Side-chain swaps in an antibody Fv against Arp2/3 complex subunit 5

The target was actin-related protein 2/3 complex subunit 5 from Anaeramoeba flamelloides: MSLSQFLENPPYESEPQEKQRIYEQVINSLSDTADNKMKDTCNNLDTDQQDALMRYIYKGLENCDSSLKLLKWHGVLSEVAGLGCIMRVMSEKRKRVL

The starting antibody Fv was: VH: QVQLQESGPGLVKPSETLSLTCTVSGFSIDDYGVHWVRQAPGKGLEWLGVIFDENNQFYNTPFTSRLTISVDTSKNQFSLKLSSVTAADTAVYYCARVDDGAFEHWGQGTLVTVSS VL: EIVLTQSPDFQSVTPKEKVTITCRASQSVDKNLHWYQQKPDQSPKLLIKHASTLQSGIPSRFSGSGSGTDFTLTINSLEAEDAATYYCQQNHGLLVTFGQGTKLEIK

The two are predicted to dock like this:
Amino acid sequence: MSLSQFLENPPYESEPQEKQRIYEQVINSLSDTADNKMKDTCNNLDTDQQDALMRYIYKGLENCDSSLKLLKWHGVLSEVAGLGCIMRVMSEKRKRVL
Amino acid sequence: QVQLQESGPGLVKPSETLSLTCTVSGFSIDDYGVHWVRQAPGKGLEWLGVIFDENNQFYNTPFTSRLTISVDTSKNQFSLKLSSVTAADTAVYYCARVDDGAFEHWGQGTLVTVSS
Amino acid sequence: EIVLTQSPDFQSVTPKEKVTITCRASQSVDKNLHWYQQKPDQSPKLLIKHASTLQSGIPSRFSGSGSGTDFTLTINSLEAEDAATYYCQQNHGLLVTFGQGTKLEIK
């Protein structure tokens, strides 16, 4: 299952075990993506998928999972999606991926 | 049911501090940020800033030195303080909440007039 | 800061006619562009989010289109209750900005 497929229906209303399972798969996909593929990956996402990706990035940084890689993702996604992506994520904390 | 309601004094003297409260219900203030928007009489909408939690606020550039937005979680209340006001700060002040990226929920607004 | 410029500033229109309002952004906002209606002495009311998604309870005569820098709000067959001021708003950048507004009056 591709990263974009995981981001299409984020598990905001799922049980904790399902959130954890999907979270691990998303973080693994982000860790396995080459740095030079990040921009094209972000450009292929719509606004809802970009915001979901940002939610996973922040959660991964909070958990200290793949932190250097996630900081690179954060920079690339902020450039592609605009800094409003961060503001939307912080404004709607009800949408929890984990 | 989501509700936001602004309150505060209708009249403020120049150079003083404008203070407003936004009382919310129907949602947890741990789950949503609250935005402040104002509208001078006969003019357009101006975004002032947002508070995400007790420690994280972000203000529009012209207001960074004068604006403080805060939250009291025990009272479900958000507050706005704008210091050193002038006639240019006369406006209807709104608090608003975002749903899926857009301002779906607005308070009714409260007019603040800055006058001697 | 992303500036949103609406056109026209004001339009007097006849009922049942088609009305088009434009919003142009100073830089791309992708689809992070939303439309509001505001009647006198009322709070803004969300009509359309993400350029084209009509909100629940909004009449189907309203539609939105566009992406990037050029956006349009269309009222297909104007009704008297549509007399209001309309605003576009973006949240693509760090700062939220609104267009200056378009006032519609009924002839």
């Amino acid at each position: 299952m591709s990263l974009s497929q995981f981001l299409e229906n984020p598990p905001y209303e799922s049980e904790p075990q399902e959130k954890q399972r999907i979270y691990e798969q998303v973080i693994n996909s982000l860790s396995d993506t080459a740095d030079n593929k990040m921009k094209d990956t972000c450009n292929n996402l719509d606004t809802d998928q970009q915001d979901a990706l940002m939610r996973y990035i922040y959660k991964g940084l909070e958990n200290c999972d793949s932190s250097l890689k996630l900081l690179k993702w954060h920079g690339v996604l902020s450039e592609v999606a605009g800094l409003g992506c961060i503001m939307r994520v912080m404004s709607e904390k009800r949408k929890r991926v984990l | 049911q989501v509700q936001l309601q602004e309150s505060g004094p209708g009249l403020v003297k120049p150079s003083e501090t404008l203070s407003l409260t936004c009382t919310v219900s129907g949602f947890s203030i741990d789950d949503y940020g609250v935005h402040w928007v104002r509208q001078a009489p006969g003019k357009g909408l101006e975004w002032l800033g947002v508070i995400f939690d007790e420690n994280n606020q972000f203000y529009n550039t012209p207001f960074t030195s004068r604006l403080t937005i805060s939250v009291d979680t025990s009272k479900n209340q958000f507050s706005l303080k704008l210091s050193s006001v002038t006639a240019a700060d006369t406006a209807v002040y709104y608090c608003a909440r975002v749903d899926d990226g857009a301002f779906e929920h607005w308070g009714q607004g409260t007019l603040v007039t800055v006058s001697s | 800061e992303i500036v949103l410029t609406q056109s026209p500033d004001f339009q007097s229109v006849t009922p049942k006619e088609k009305v088009t309002i434009t919003c142009r952004a100073s830089q791309s906002v992708d689809k992070n562009l939303h439309w509001y209606q505001q009647k006198p002495d009322q709070s803004p009311k969300l009509l359309i989010k993400h350029a084209s998604t009509l909100q629940s309870g909004i009449p189907s005569r309203f539609s939105g289109s566009g992406s990037g820098t050029d956006f349009t709000l269309t009222i297909n067959s104007l009704e008297a209750e549509d007399a209001a001021t309309y605003y576009c708003q973006q949240n693509h950048g760090l700062l939220v900005t609104f267009g200056q507004g378009t006032k519609l009056e009924i002839k």

The site centred on a target helix bearing Leu83, Met87, Arg88, Met90 and Ser91, followed by a mostly basic loop from Glu92 to Arg96. The antibody's heavy chain met both helix and loop, while light CDR3 lay near the start of the helix. Numbering is sequential along each chain, and antibody residues are marked heavy or light. All structures and outcomes were computed, and none was measured. Each step was compared with the reference, the best design up to that point.

Heavy Phe58Tyr underperformed the starting design in silico. Either ring rested against target Met87, so the contacts did not explain the cost of the added hydroxyl.

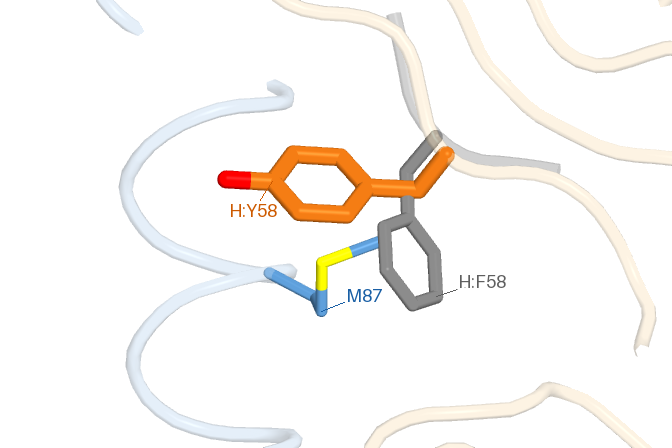
Heavy Phe58Tyr beside target Met87, with the old side chain gray, the new one orange and the target blue. Each close-up shows one of several predicted models, with close polar atoms joined by dashes; the text follows the consensus of the predictions, so the two can differ.

Light Leu94Gln had a strongly negative predicted effect. The leucine had lain against target Leu83 and Met87, and the variant could not be placed reliably. A polar amide probably suited this hydrophobic patch poorly.

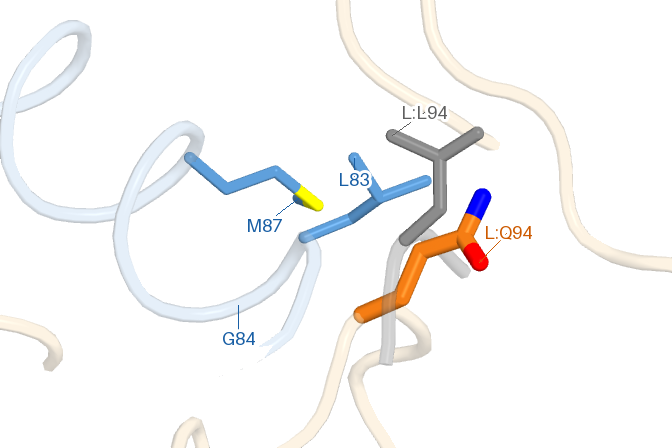
Light Leu94Gln with target Leu83, Gly84 and Met87.

Heavy Phe58Ile + light Gly93Ile was inferior by the score. Neither isoleucine held a steady contact, so the ring's packing on target Met87 went unreplaced. Light His92 also lost its backbone hydrogen bond with target Gly84, and new bonds to target Thr47 and Arg88 apparently did not compensate.

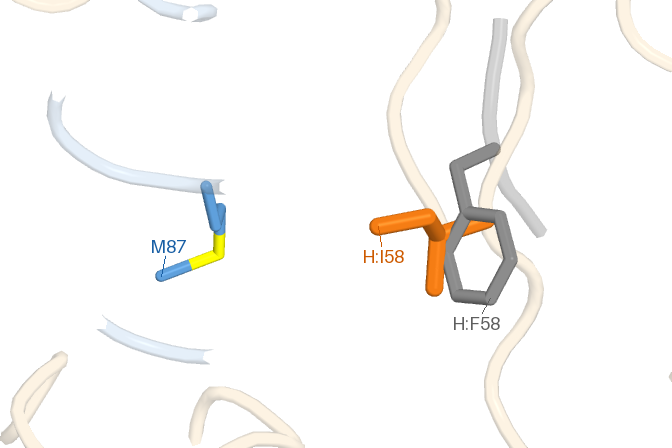
Heavy Phe58Ile with target Met87.

Heavy Asp30Tyr + light Leu94Val was far less likely to bind, by the model, and gave no dependable pose. The aspartate had only grazed target Lys93. Valine may have been too short to cover target Leu83 and Met87, but neither swap was tested alone.

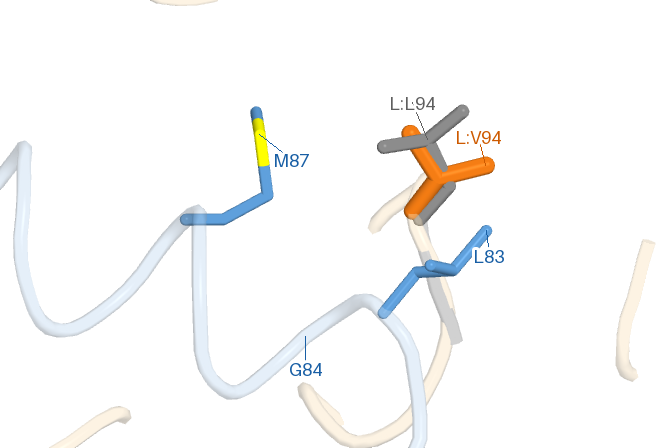
Light Leu94Val, laid onto the earlier pose, with target Leu83, Gly84 and Met87.

Heavy Asp100Glu + light Leu94Ile underperformed badly in silico, leaving the binding geometry uncertain. The aspartate had formed a salt bridge with target Lys95. Since the swaps preserved charge and hydrophobicity, side-chain length or branching seemed to matter at one or both positions.

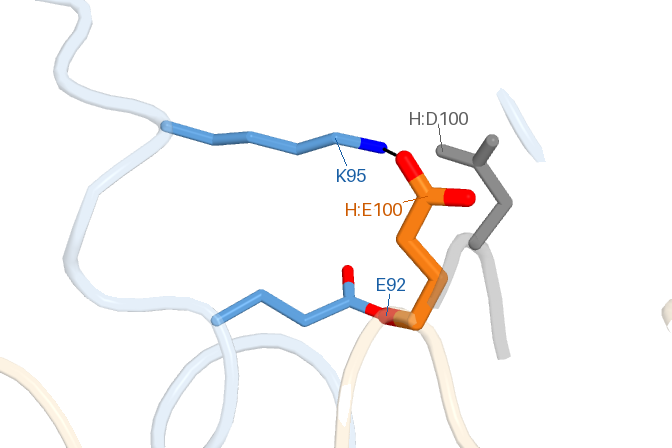
Heavy Asp100Glu with target Glu92 and Lys95.

Light Gly93Arg was far inferior by the score. The glycine had just brushed target Leu83 and Gly84, and no convincing complex emerged with arginine. There may have been little room for a side chain, or the loop may have needed glycine's backbone freedom.

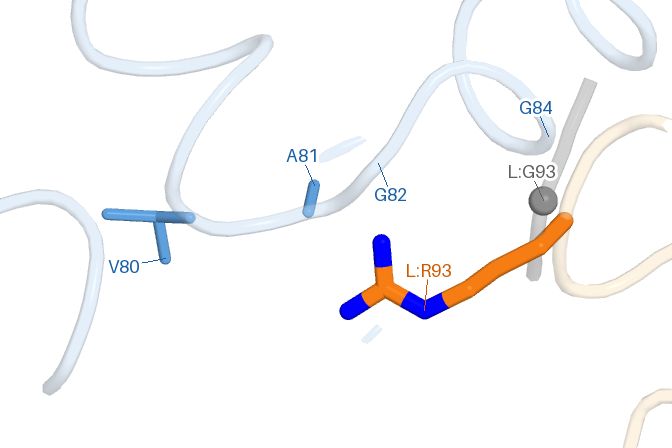
Light Gly93Arg with target Val80, Ala81, Gly82 and Gly84.

For heavy Phe52Trp + light Asn91Ser, the predicted effect was sharply negative, with no reliable placement. The phenylalanine had covered target Met87, Met90 and Ser91, and the asparagine had lain against target Arg88. Enlarging the former or shortening the latter could have spoiled the fit.

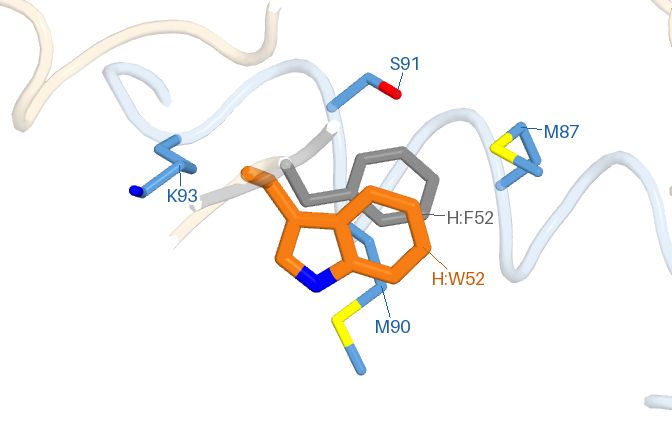
Heavy Phe52Trp with target Met87, Met90, Ser91 and Lys93.

Heavy Asp30Trp + light Asn91Trp made binding much less likely, by the model. Tryptophan may have been too bulky for the asparagine's place beside target Arg88, although without a trustworthy structure or separate tests the cause remained open.

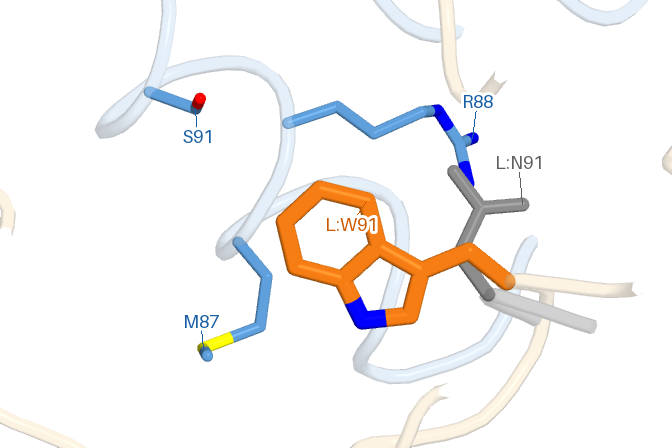
Light Asn91Trp with target Met87, Arg88 and Ser91.

Heavy Phe52Arg + light Gly93Gln fell far below the reference in silico and yielded no settled pose. The pair traded the ring on target Met87 and Met90 for a charged group and again removed the glycine. Either change could have been responsible.

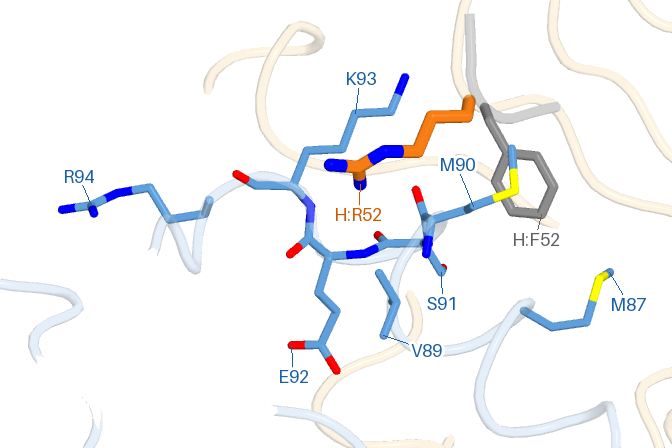
Heavy Phe52Arg, laid onto the earlier pose, with target Met87 and Val89 through Arg94.

Light Asn32Tyr + light His92Phe outperformed the start in silico and became the reference. The asparagine had scarcely reached target Thr47 and Arg88, whereas tyrosine packed against both and hydrogen-bonded to the threonine. At light position 92, contacts with target Ala81, Gly82 and Gly84 gave way to a backbone hydrogen bond to target Arg88. Heavy Asp31 also exchanged its backbone bonds to the loop for a salt bridge with target Arg94. Tyrosine's longer reach was a plausible contributor, but the gain belonged to the pair.

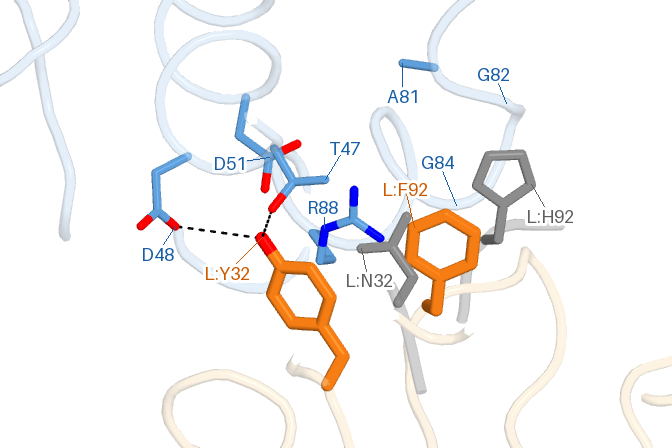
Light Asn32Tyr and His92Phe with target residues including Thr47, Ala81, Gly84 and Arg88.

Light Asp30Ser + light Gly93Asp was far inferior to the new reference by the score. Serine lost the packing and hydrogen bond that light Asp30 had made with target Thr47, and light Tyr32 lost its bond to the same residue. The new aspartate, like the glycine, only skimmed target Gly84. Either the looser hold on the threonine or the missing glycine might explain the drop.

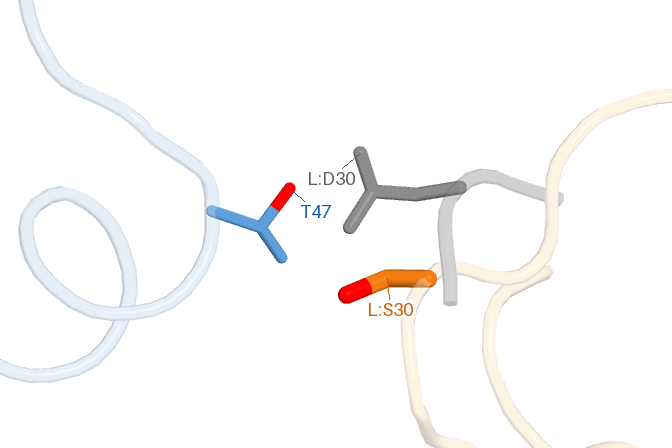
Light Asp30Ser with target Thr47.

Heavy Phe52Asn + heavy Phe58Tyr had a roughly neutral predicted effect and was not kept. Asparagine replaced the ring's broad packing with a hydrogen bond to the backbone of target Met90, while tyrosine stayed on target Met87. Heavy Asp31 regained its backbone bonds with target Lys93 and Arg94, so polar contacts may have offset the lost packing.

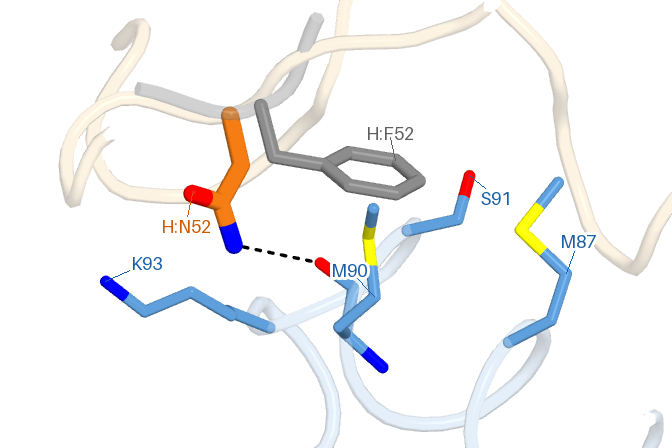
Heavy Phe52Asn with target Met87, Met90, Ser91 and Lys93.

Heavy Asp53Glu + heavy Val98Leu was superior by the score, and both swaps joined the reference. In the preceding reference, the aspartate had made only marginal contact with target Lys93, as had the valine with target Ser91. Glutamate formed a salt bridge with that lysine, and leucine packed against target Arg88, Ser91 and Glu92. Each swap added one carbon while keeping the same chemistry, which suggested a benefit from reach, although their shares were not separated.

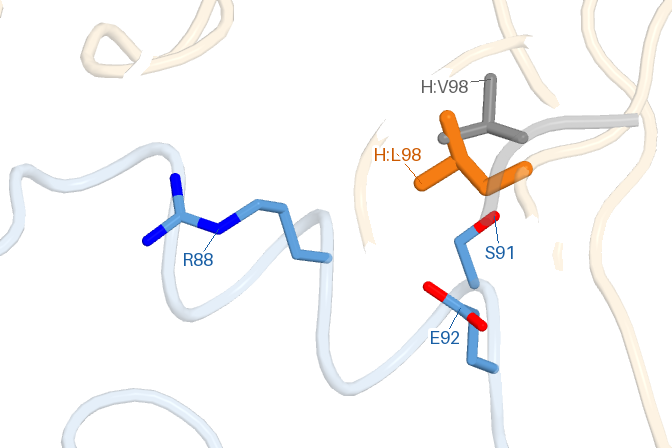
Heavy Val98Leu, with the old binder laid onto the new pose, beside target Arg88, Ser91 and Glu92.

Heavy Ile29Thr + heavy Phe52Arg was much less likely to bind, by the model, and its position on the target was unresolved. Arginine may again have been a poor partner for the target's methionines. The isoleucine had made no stable target contact but could have supported its own loop.

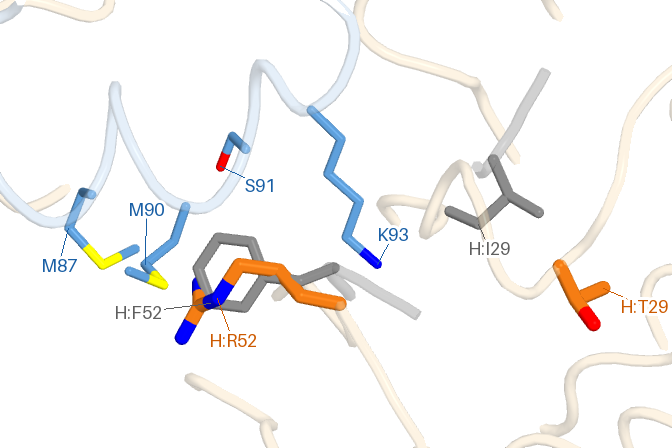
Heavy Ile29Thr and Phe52Arg with target Met87, Met90, Ser91 and Lys93.

Heavy Leu98Met underperformed in silico, so leucine stayed. Methionine lay against target Met87 instead of Arg88, Ser91 and Glu92, and some light-chain packing on target Thr47 and Ala81 disappeared. The branched leucine probably filled this space better than a flexible, unbranched chain.

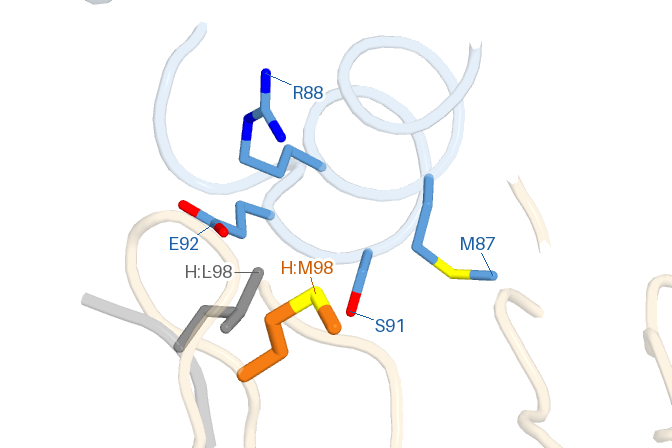
Heavy Leu98Met with target Met87, Arg88, Ser91 and Glu92.

Light Asp30Arg had a positive predicted effect and was carried forward. In the reference, the aspartate had by then only brushed target Gln50 and Val80. Arginine hydrogen-bonded to target Asn43 and packed against target Val80. No salt bridge appeared, so length and hydrogen-bond donation seemed likelier explanations than charge pairing.

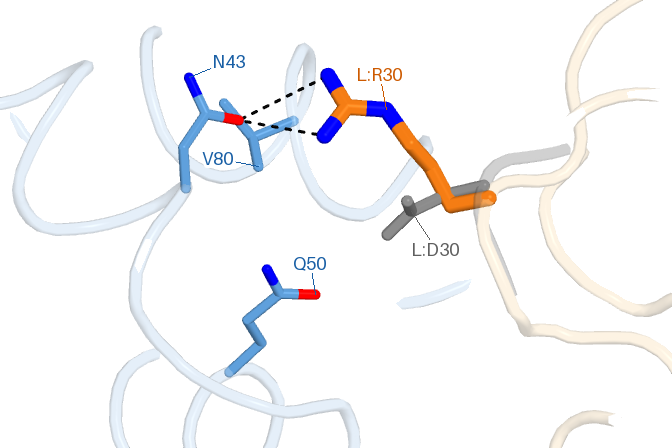
Light Asp30Arg with target Asn43, Gln50 and Val80.

The best design, far superior to the start by the score and with a confidently predicted interface, combined heavy Asp53Glu + Val98Leu with light Asp30Arg + Asn32Tyr + His92Phe: VH: QVQLQESGPGLVKPSETLSLTCTVSGFSIDDYGVHWVRQAPGKGLEWLGVIFEENNQFYNTPFTSRLTISVDTSKNQFSLKLSSVTAADTAVYYCARLDDGAFEHWGQGTLVTVSS VL: EIVLTQSPDFQSVTPKEKVTITCRASQSVRKYLHWYQQKPDQSPKLLIKHASTLQSGIPSRFSGSGSGTDFTLTINSLEAEDAATYYCQQNFGLLVTFGQGTKLEIK

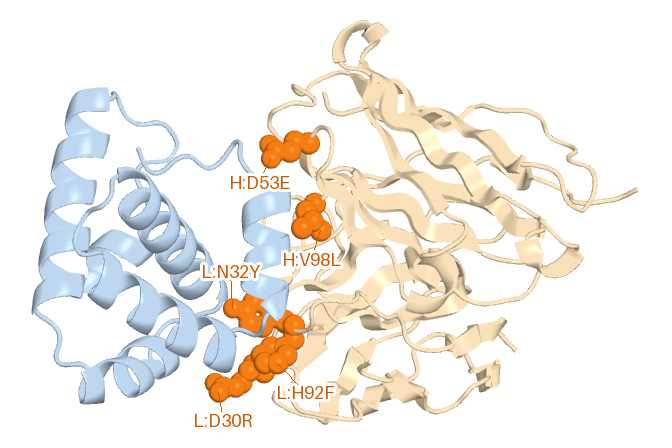
The whole final complex, with the target pale blue, the binder pale orange and side chains that differ from the start as orange spheres.

Overall, the predictions favored hydrophobic cover along the target helix: light Leu94 on target Leu83 and Met87, heavy Phe58 on target Met87, heavy Phe52 across target Met87 and Met90, and heavy Leu98 by target Ser91 and Glu92. Heavy Gly33 and His35 added hydrogen bonds to target Ser91. The basic loop was matched by acids, with heavy Glu53, Asp100 and Asp31 paired to target Lys93, Lys95 and Arg96, respectively. On the light-chain side, the favored residues were long or aromatic: light Arg30 reaching target Asn43, light Tyr32 against target Thr47 and Arg88, and light Phe92 over target Val80 to Gly82.

The predictions disfavored glutamine at light 94, arginine at light 93, methionine at heavy 98 and, on its own, tyrosine at heavy 58. Every variant that replaced light Asn91, Gly93 or Leu94, or put arginine or tryptophan at heavy 52, fared worse, although most also carried a second swap. Asparagine at heavy 52 was tolerated in one pairing, so a ring there did not appear essential.